# Mutations in a minibinder against a Halodesulfovibrio CheW-like protein

The binder covers a surface of strands, loops and a short C-terminal helix on a CheW-like domain-containing protein from Halodesulfovibrio. Nonpolar side chains on this surface lie among serines, threonines and charged residues. The binder is a helical miniprotein of 72 residues. All structures and effects on binding are computed, not measured.

Target sequence: MLTQTSSQAFKKIFTFSAGSETFGLPLHLLHEVIYPEHITRVPKAPSFMAGILTYGSETISVLDISKKLCLAAPSIRVHHPAIIINTSIEGKITQLALLVERFGKIVQYKSSEVMKRKNIPFNSSTAKSTATGQPSASYIQSREAIRKFVSEELYRAGVRIRLLNETTLFSLDELT

Starting binder: MSRRRETALELLFSHPLDMFDKLMAGWLYKEAREAYARTGSERARRKIEIIEKKFEREGIDYRKLEELVDRV

Here is the predicted structure of the unmutated complex.
Amino acid sequence: MLTQTSSQAFKKIFTFSAGSETFGLPLHLLHEVIYPEHITRVPKAPSFMAGILTYGSETISVLDISKKLCLAAPSIRVHHPAIIINTSIEGKITQLALLVERFGKIVQYKSSEVMKRKNIPFNSSTAKSTATGQPSASYIQSREAIRKFVSEELYRAGVRIRLLNETTLFSLDELT
Amino acid sequence: MSRRRETALELLFSHPLDMFDKLMAGWLYKEAREAYARTGSERARRKIEIIEKKFEREGIDYRKLEELVDRV
């Protein structure tokens, strides 16, 4: 049990990977990590809405993080985890499942350790679309998605962790 | 013993609709209306009726929801 003795600058996140990048979201959103066997597609939904899954007696919508952030999907088919979170949509708490490549770990950090978005160089481990045959539009989309949804970065053990802005990422305008 | 997979409609309509469920139901509604416009299919017509009845029971304005999910 972590004590909540610090109300100062300490923040807690959970991390996960998508598109060969590491992301973080506030730990208080985290409910559970599961490995779904089946996700039911919803016709006409945007591609980043992977579908719905059953969790106990609940039905939970599934957001594909790699597609939402326009990241390359390089891996061969694997059993991807779904991170069930509680988030706020239109002022109401709603469960959502985030389909990611791997769940990471819980990280605690001080606010002074982060780098703000406007000073964050766009630098993706995914190959830029400078290679012939890849559309430059998809690279631009990924760059713009990262700039829109990533507000801060921090480093742990040489790994860059991109902190997602949950308010922006889960806003109704960005989910439609 | 194998279990039949439930459709998206069956899964969504087993419980009251939260905001994500409303969006998913809206996309299903869009698909059903488009299929009916193309084919006149009775299956599509029944799906439309099921979705509209659910929206009415929950007080959802499906015209506004359809506009929200219709990305022009």

Step 1. L12→A/D18→E/F20→K is expected to reduce affinity greatly. In the starting binder, L12 on helix 1 rests against target I52, loop residue D18 meets target T94, and F20 on helix 2 sits among target S61, I89, T94, L96 and L175. The variant cannot be placed reliably on the target. A charge among the mostly nonpolar neighbours of position 20 is a plausible cause, but the three effects cannot be separated.

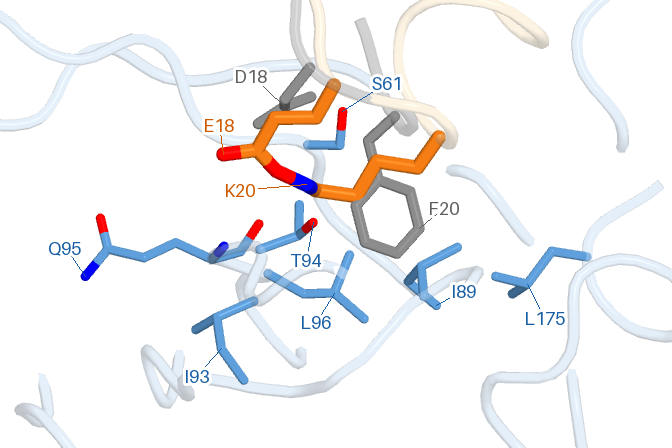
F20→K and D18→E overlaid on the earlier pose, with old side chains in gray, new ones in orange, and target residues including I89, T94 and L96 in blue. Only one of the repeated predictions is pictured each time, with dashes for its possible hydrogen bonds; the text follows the consensus of the predictions, so the two can differ.

Step 2. With W27→V, the modelled interface deteriorates sharply. Binder W27, on helix 2, lies across target loop residues K44, A45, P46 and M49. Valine yields no dependable binding mode, probably because it is too short to cover this loop and is less suited to a helix.

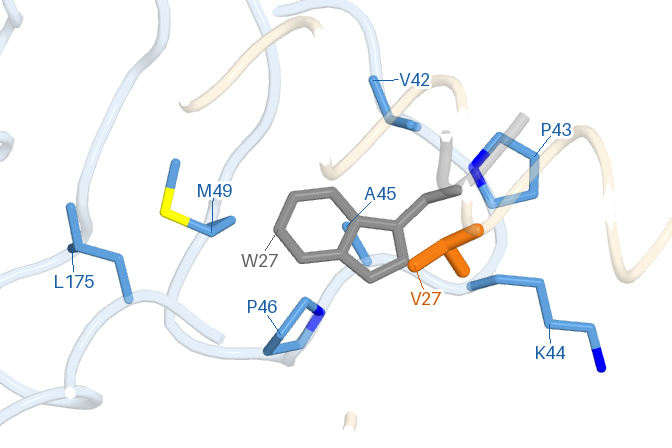
W27→V overlaid on the earlier pose, beside target K44, A45, P46 and M49.

Step 3. L12→F is expected to enhance affinity substantially. The ring keeps the contact with target I52 and also reaches target T59, suggesting that it covers these strand residues more fully than leucine does. Nearby, binder R4 gains a hydrogen bond to target H38, while binder L11 leaves target T40 and I52. F12 is carried forward.

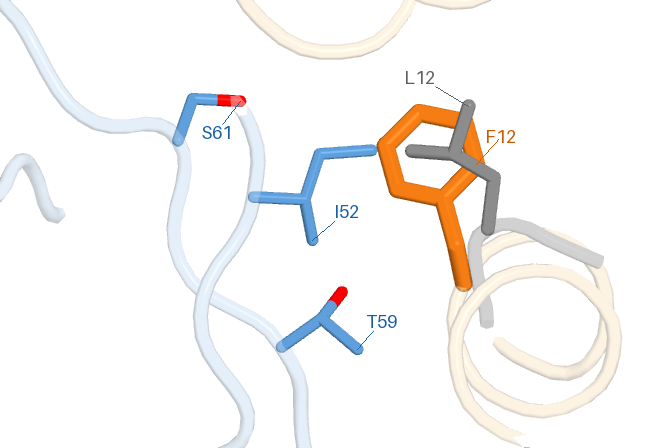
L12→F with target I52, T59 and S61.

Step 4. L68→Q leaves predicted affinity about the same. In the best design so far, L68 on helix 4 only grazes target T176, and glutamine is similarly marginal against target L172 and T176. So peripheral a position seems to accept either polarity. L68 stays.

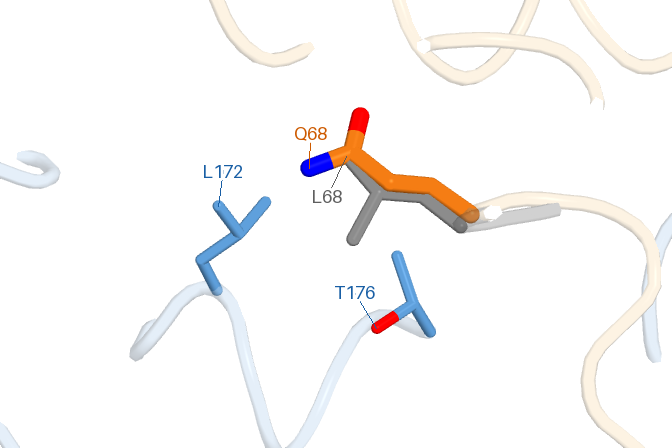
L68→Q near target L172 and T176.

Step 5. F12→H/F20→E/L68→F makes the modelled interface deteriorate severely. Binder F12 had contacted target I52 and T59, and binder F20 target M49, I89, L96 and L175, while binder L68 was hardly engaged. No reliable complex emerges. Making two packing residues polar may be responsible, although no single mutation can be blamed from this step.

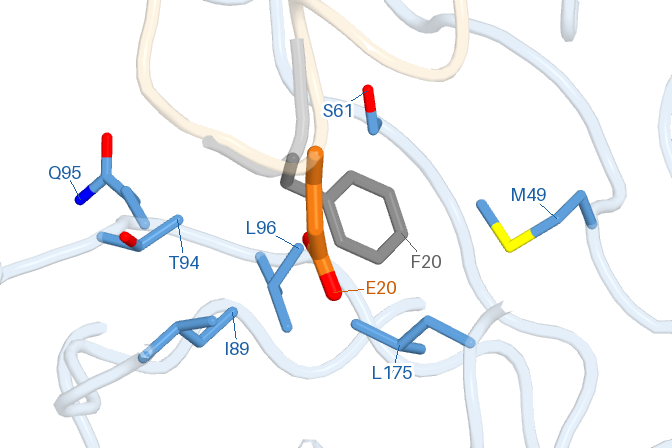
F20→E overlaid on the earlier pose, among target M49, I89, L96 and L175.

Step 6. R4→M/L11→Q/F12→A is expected to reduce affinity by a wide margin. All three positions are on binder helix 1, where R4 had hydrogen-bonded to target H38, L11 had lain along target S57, E58 and T59, and F12 had covered target I52 and T59. The variant's placement is uncertain, perhaps because the helix loses several supports at once.

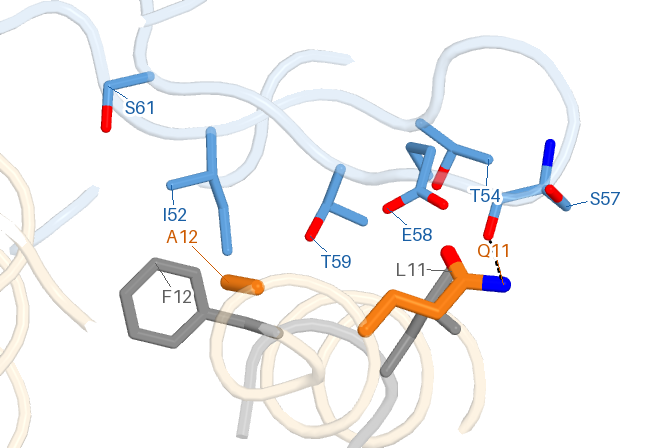
L11→Q and F12→A with target I52, S57, E58 and T59.

Step 7. After D18→F, the modelled interface deteriorates markedly. The aspartate in the binder's loop touches target T94, whereas the phenylalanine variant has no well-defined position on the target. A bulky nonpolar ring may fit poorly here or disturb the turn into helix 2.

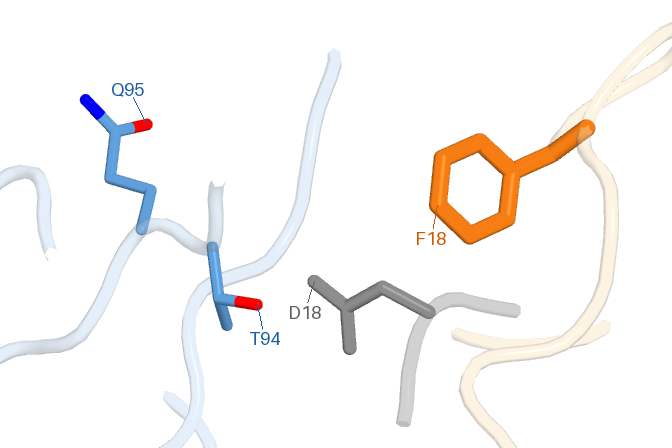
D18→F overlaid on the earlier pose, next to target T94 and Q95.

Step 8. F12→H alone is expected to reduce affinity strongly. The packing against target I52 and T59 gives way to an unreliable model of the complex. Histidine is aromatic but smaller and more polar, so the site appears to need a hydrophobic face as well as a flat shape.

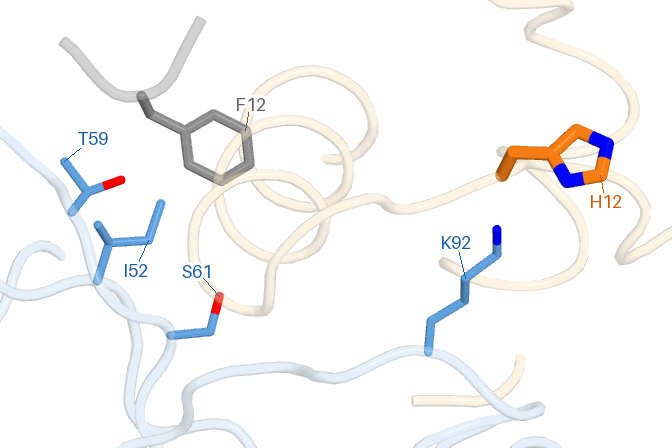
F12→H overlaid on the earlier pose, with target I52, T59 and S61.

Step 9. With L11→Q alone, the modelled interface deteriorates greatly. Binder L11 had rested on target S57, E58 and T59, and no trustworthy arrangement is found with glutamine. Although those target residues are polar, leucine probably packs against their carbon atoms, a role that an amide fills poorly.

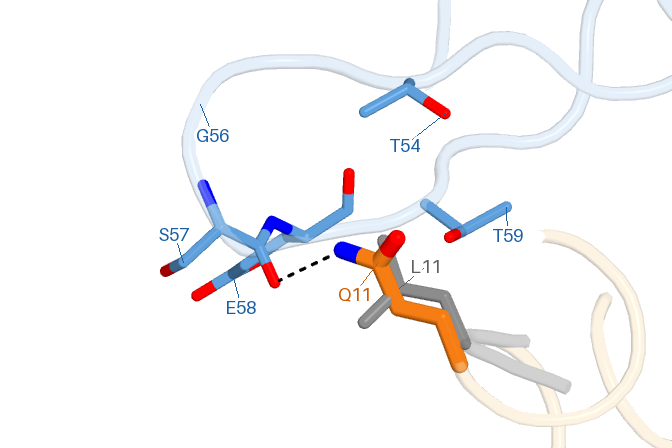
L11→Q beside target T54, S57, E58 and T59.

Step 10. D18→W is expected to reduce affinity steeply. Aspartate had met target T94, but the tryptophan variant cannot be positioned with confidence. Together with step 7, this suggests that binder position 18 does not accommodate large aromatic groups.

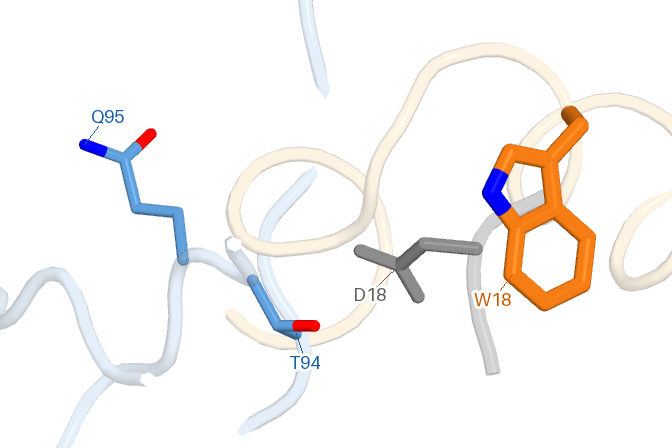
D18→W overlaid on the earlier pose, next to target T94 and Q95.

Step 11. With D18→N, the modelled interface improves. Asparagine keeps the contact with target T94 and adds a hydrogen bond to the backbone of target Q95. It is about the size of aspartate but is neutral and can donate hydrogen bonds, which may explain the gain. The pose also shifts: binder R4 leaves target H38, and binder L11 and F12 reach target I52 and M49, respectively. N18 joins F12 in the best design so far.

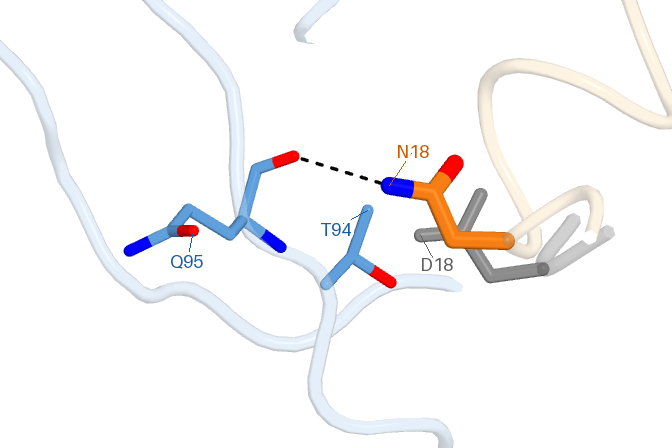
D18→N with target T94 and Q95.

Step 12. W27→F makes little difference to predicted affinity. In the best design so far, W27 hydrogen-bonds to the backbone of target K44 and touches target P46 and T176. Phenylalanine lacks that bond but, in a shifted pose, covers target K44, A45, P46 and M49. Given the result with valine, a broad ring seems to matter more than the hydrogen bond. W27 is retained.

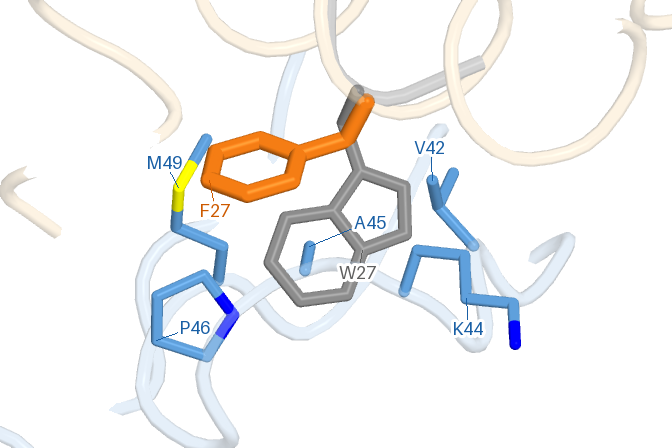
W27→F with the old binder overlaid on the new pose, beside target K44, A45, P46 and M49.

Step 13. After L9→I, expected affinity is essentially unchanged. Binder L9, on helix 1, has no consistent target contact, and isoleucine only brushes target V42. Binder H15 loses its hydrogen bond to the backbone of target S57 without evident net cost. The mutation is not kept.

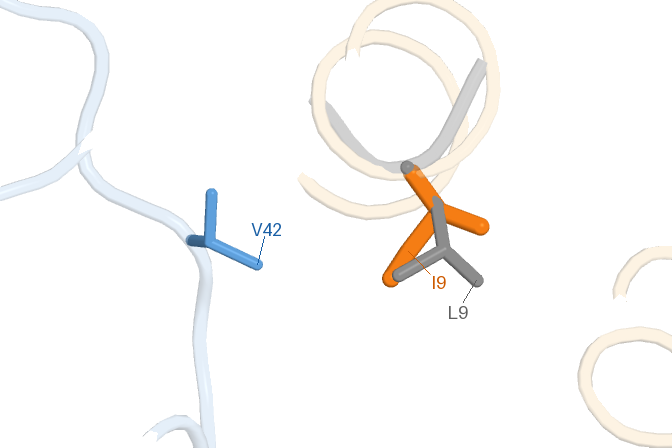
L9→I near target V42.

Step 14. F20→E alone is expected to reduce affinity drastically. Binder F20 sits among target F48, S61, I89, L96 and L175, and the glutamate variant finds no convincing fit. The likely reason is that ring packing is lost and a carboxylate would have to shed water to enter a largely hydrophobic pocket.

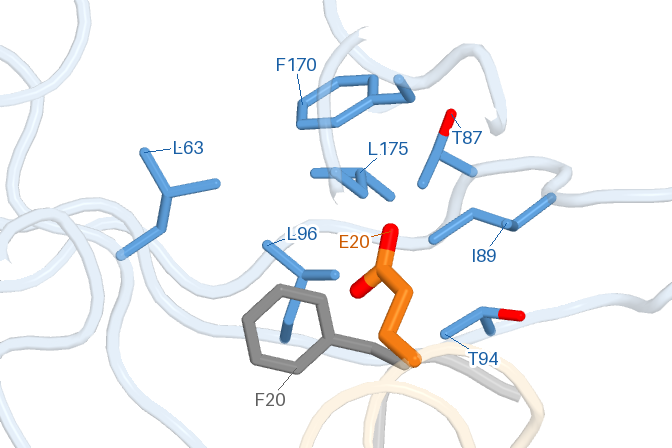
F20→E overlaid on the earlier pose, among target L63, I89, L96 and L175.

Step 15. With H15→G/M19→P/K22→R, the modelled interface improves. Glycine in the binder's loop gives up the histidine's contacts, including hydrogen bonds to target T59 and the backbone of target S57. At the start of helix 2, M19 had touched target I89 and E90, whereas proline meets target I89, K92 and T94. Binder K22 had no persistent contact, and arginine lies near the like charge of target K92. The pose shifts, and binder R5 gains a hydrogen bond to the backbone of target R41. These mixed changes do not clearly explain the gain. Glycine and proline may favor the turn into helix 2, but none of the mutations is tested alone. All three are carried forward.

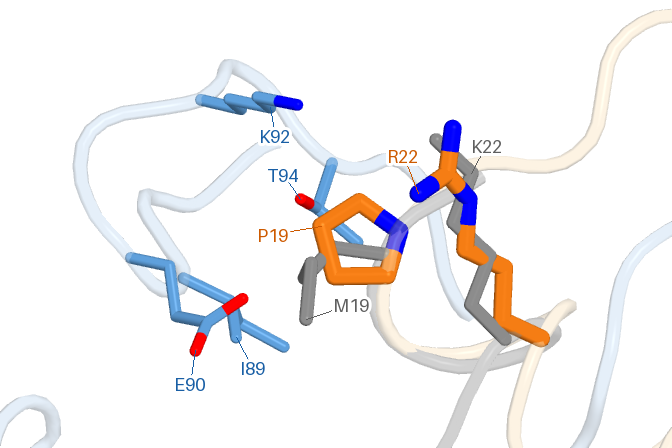
M19→P and K22→R with target I89, E90, K92 and T94.

Step 16. F12→L is expected to reduce affinity considerably. Leucine still touches target I52 but no longer reaches target T59, and binder R5 loses its contacts with target T40 and R41. This mirrors step 3 and supports the inference that position 12 benefits from spanning both strand residues.

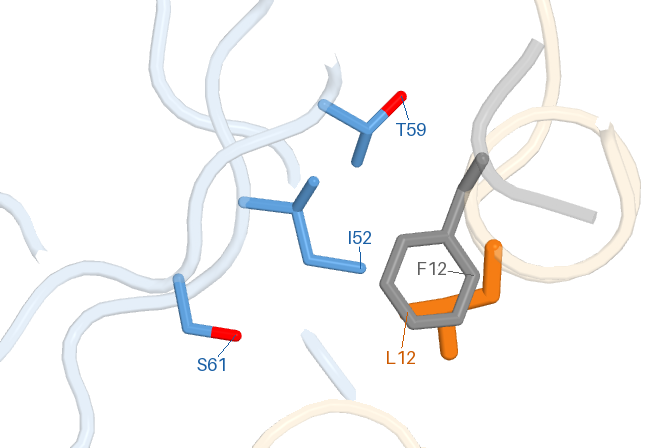
F12→L with target I52, T59 and S61.

Step 17. Under L11→Q/D21→T/W27→F, the modelled interface deteriorates sharply. Binder Q11 only skims target T54 and T59, where leucine had lain along target S57, E58 and T59. On helix 2, D21→T trades a hydrogen bond to target S61 for contact with target I60, and F27 keeps target K44, A45 and P46 but loses M49. A new salt bridge from binder R22 to target E90 does not compensate. Steps 9 and 12 make L11→Q a likelier cause than W27→F, while the effect of D21→T is unresolved.

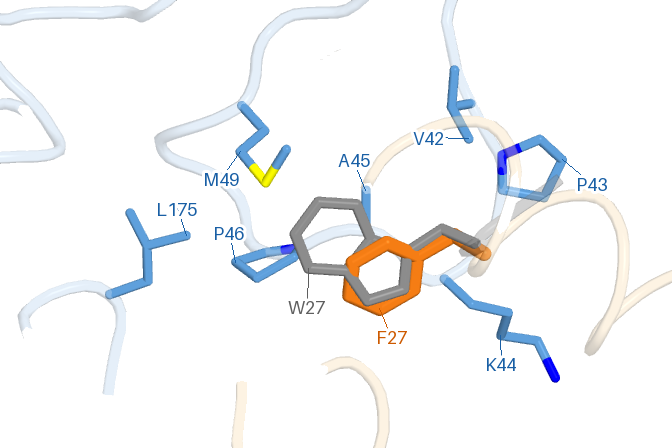
W27→F beside target K44, A45, P46 and M49.

The best design overall comes from step 15 and carries L12→F/H15→G/D18→N/M19→P/K22→R. Its interface is modelled with confidence, and its predicted binding is far better than that of the starting binder.

Final binder: MSRRRETALELFFSGPLNPFDRLMAGWLYKEAREAYARTGSERARRKIEIIEKKFEREGIDYRKLEELVDRV

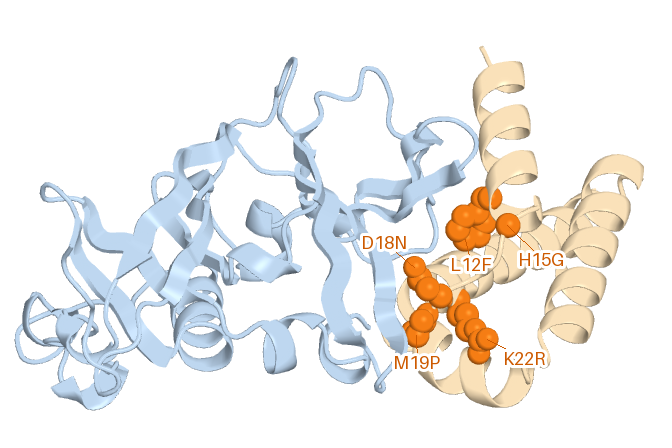
The final complex, with the target in pale blue, the binder in pale orange, and side chains that differ from the start as orange spheres.

For this target, the predictions favor nonpolar anchors on two binder helices. On helix 1, these are leucine at position 11, along target S57, E58 and T59, and phenylalanine at 12, spanning target I52 and T59. On helix 2, they are phenylalanine at 20, in the pocket around target L96 and L175, and tryptophan or phenylalanine at 27, over the target loop around P46. Between the helices, position 18 favors a small, neutral asparagine that can bond to the backbone of target Q95. Binder G15, P19 and R22 are supported only as a set, and positions 9 and 68 tolerate the mutations tried. The predictions disfavor glutamine at 11, smaller or more polar side chains at 12, bulky rings at 18, a charge at 20, and a short side chain such as valine at 27.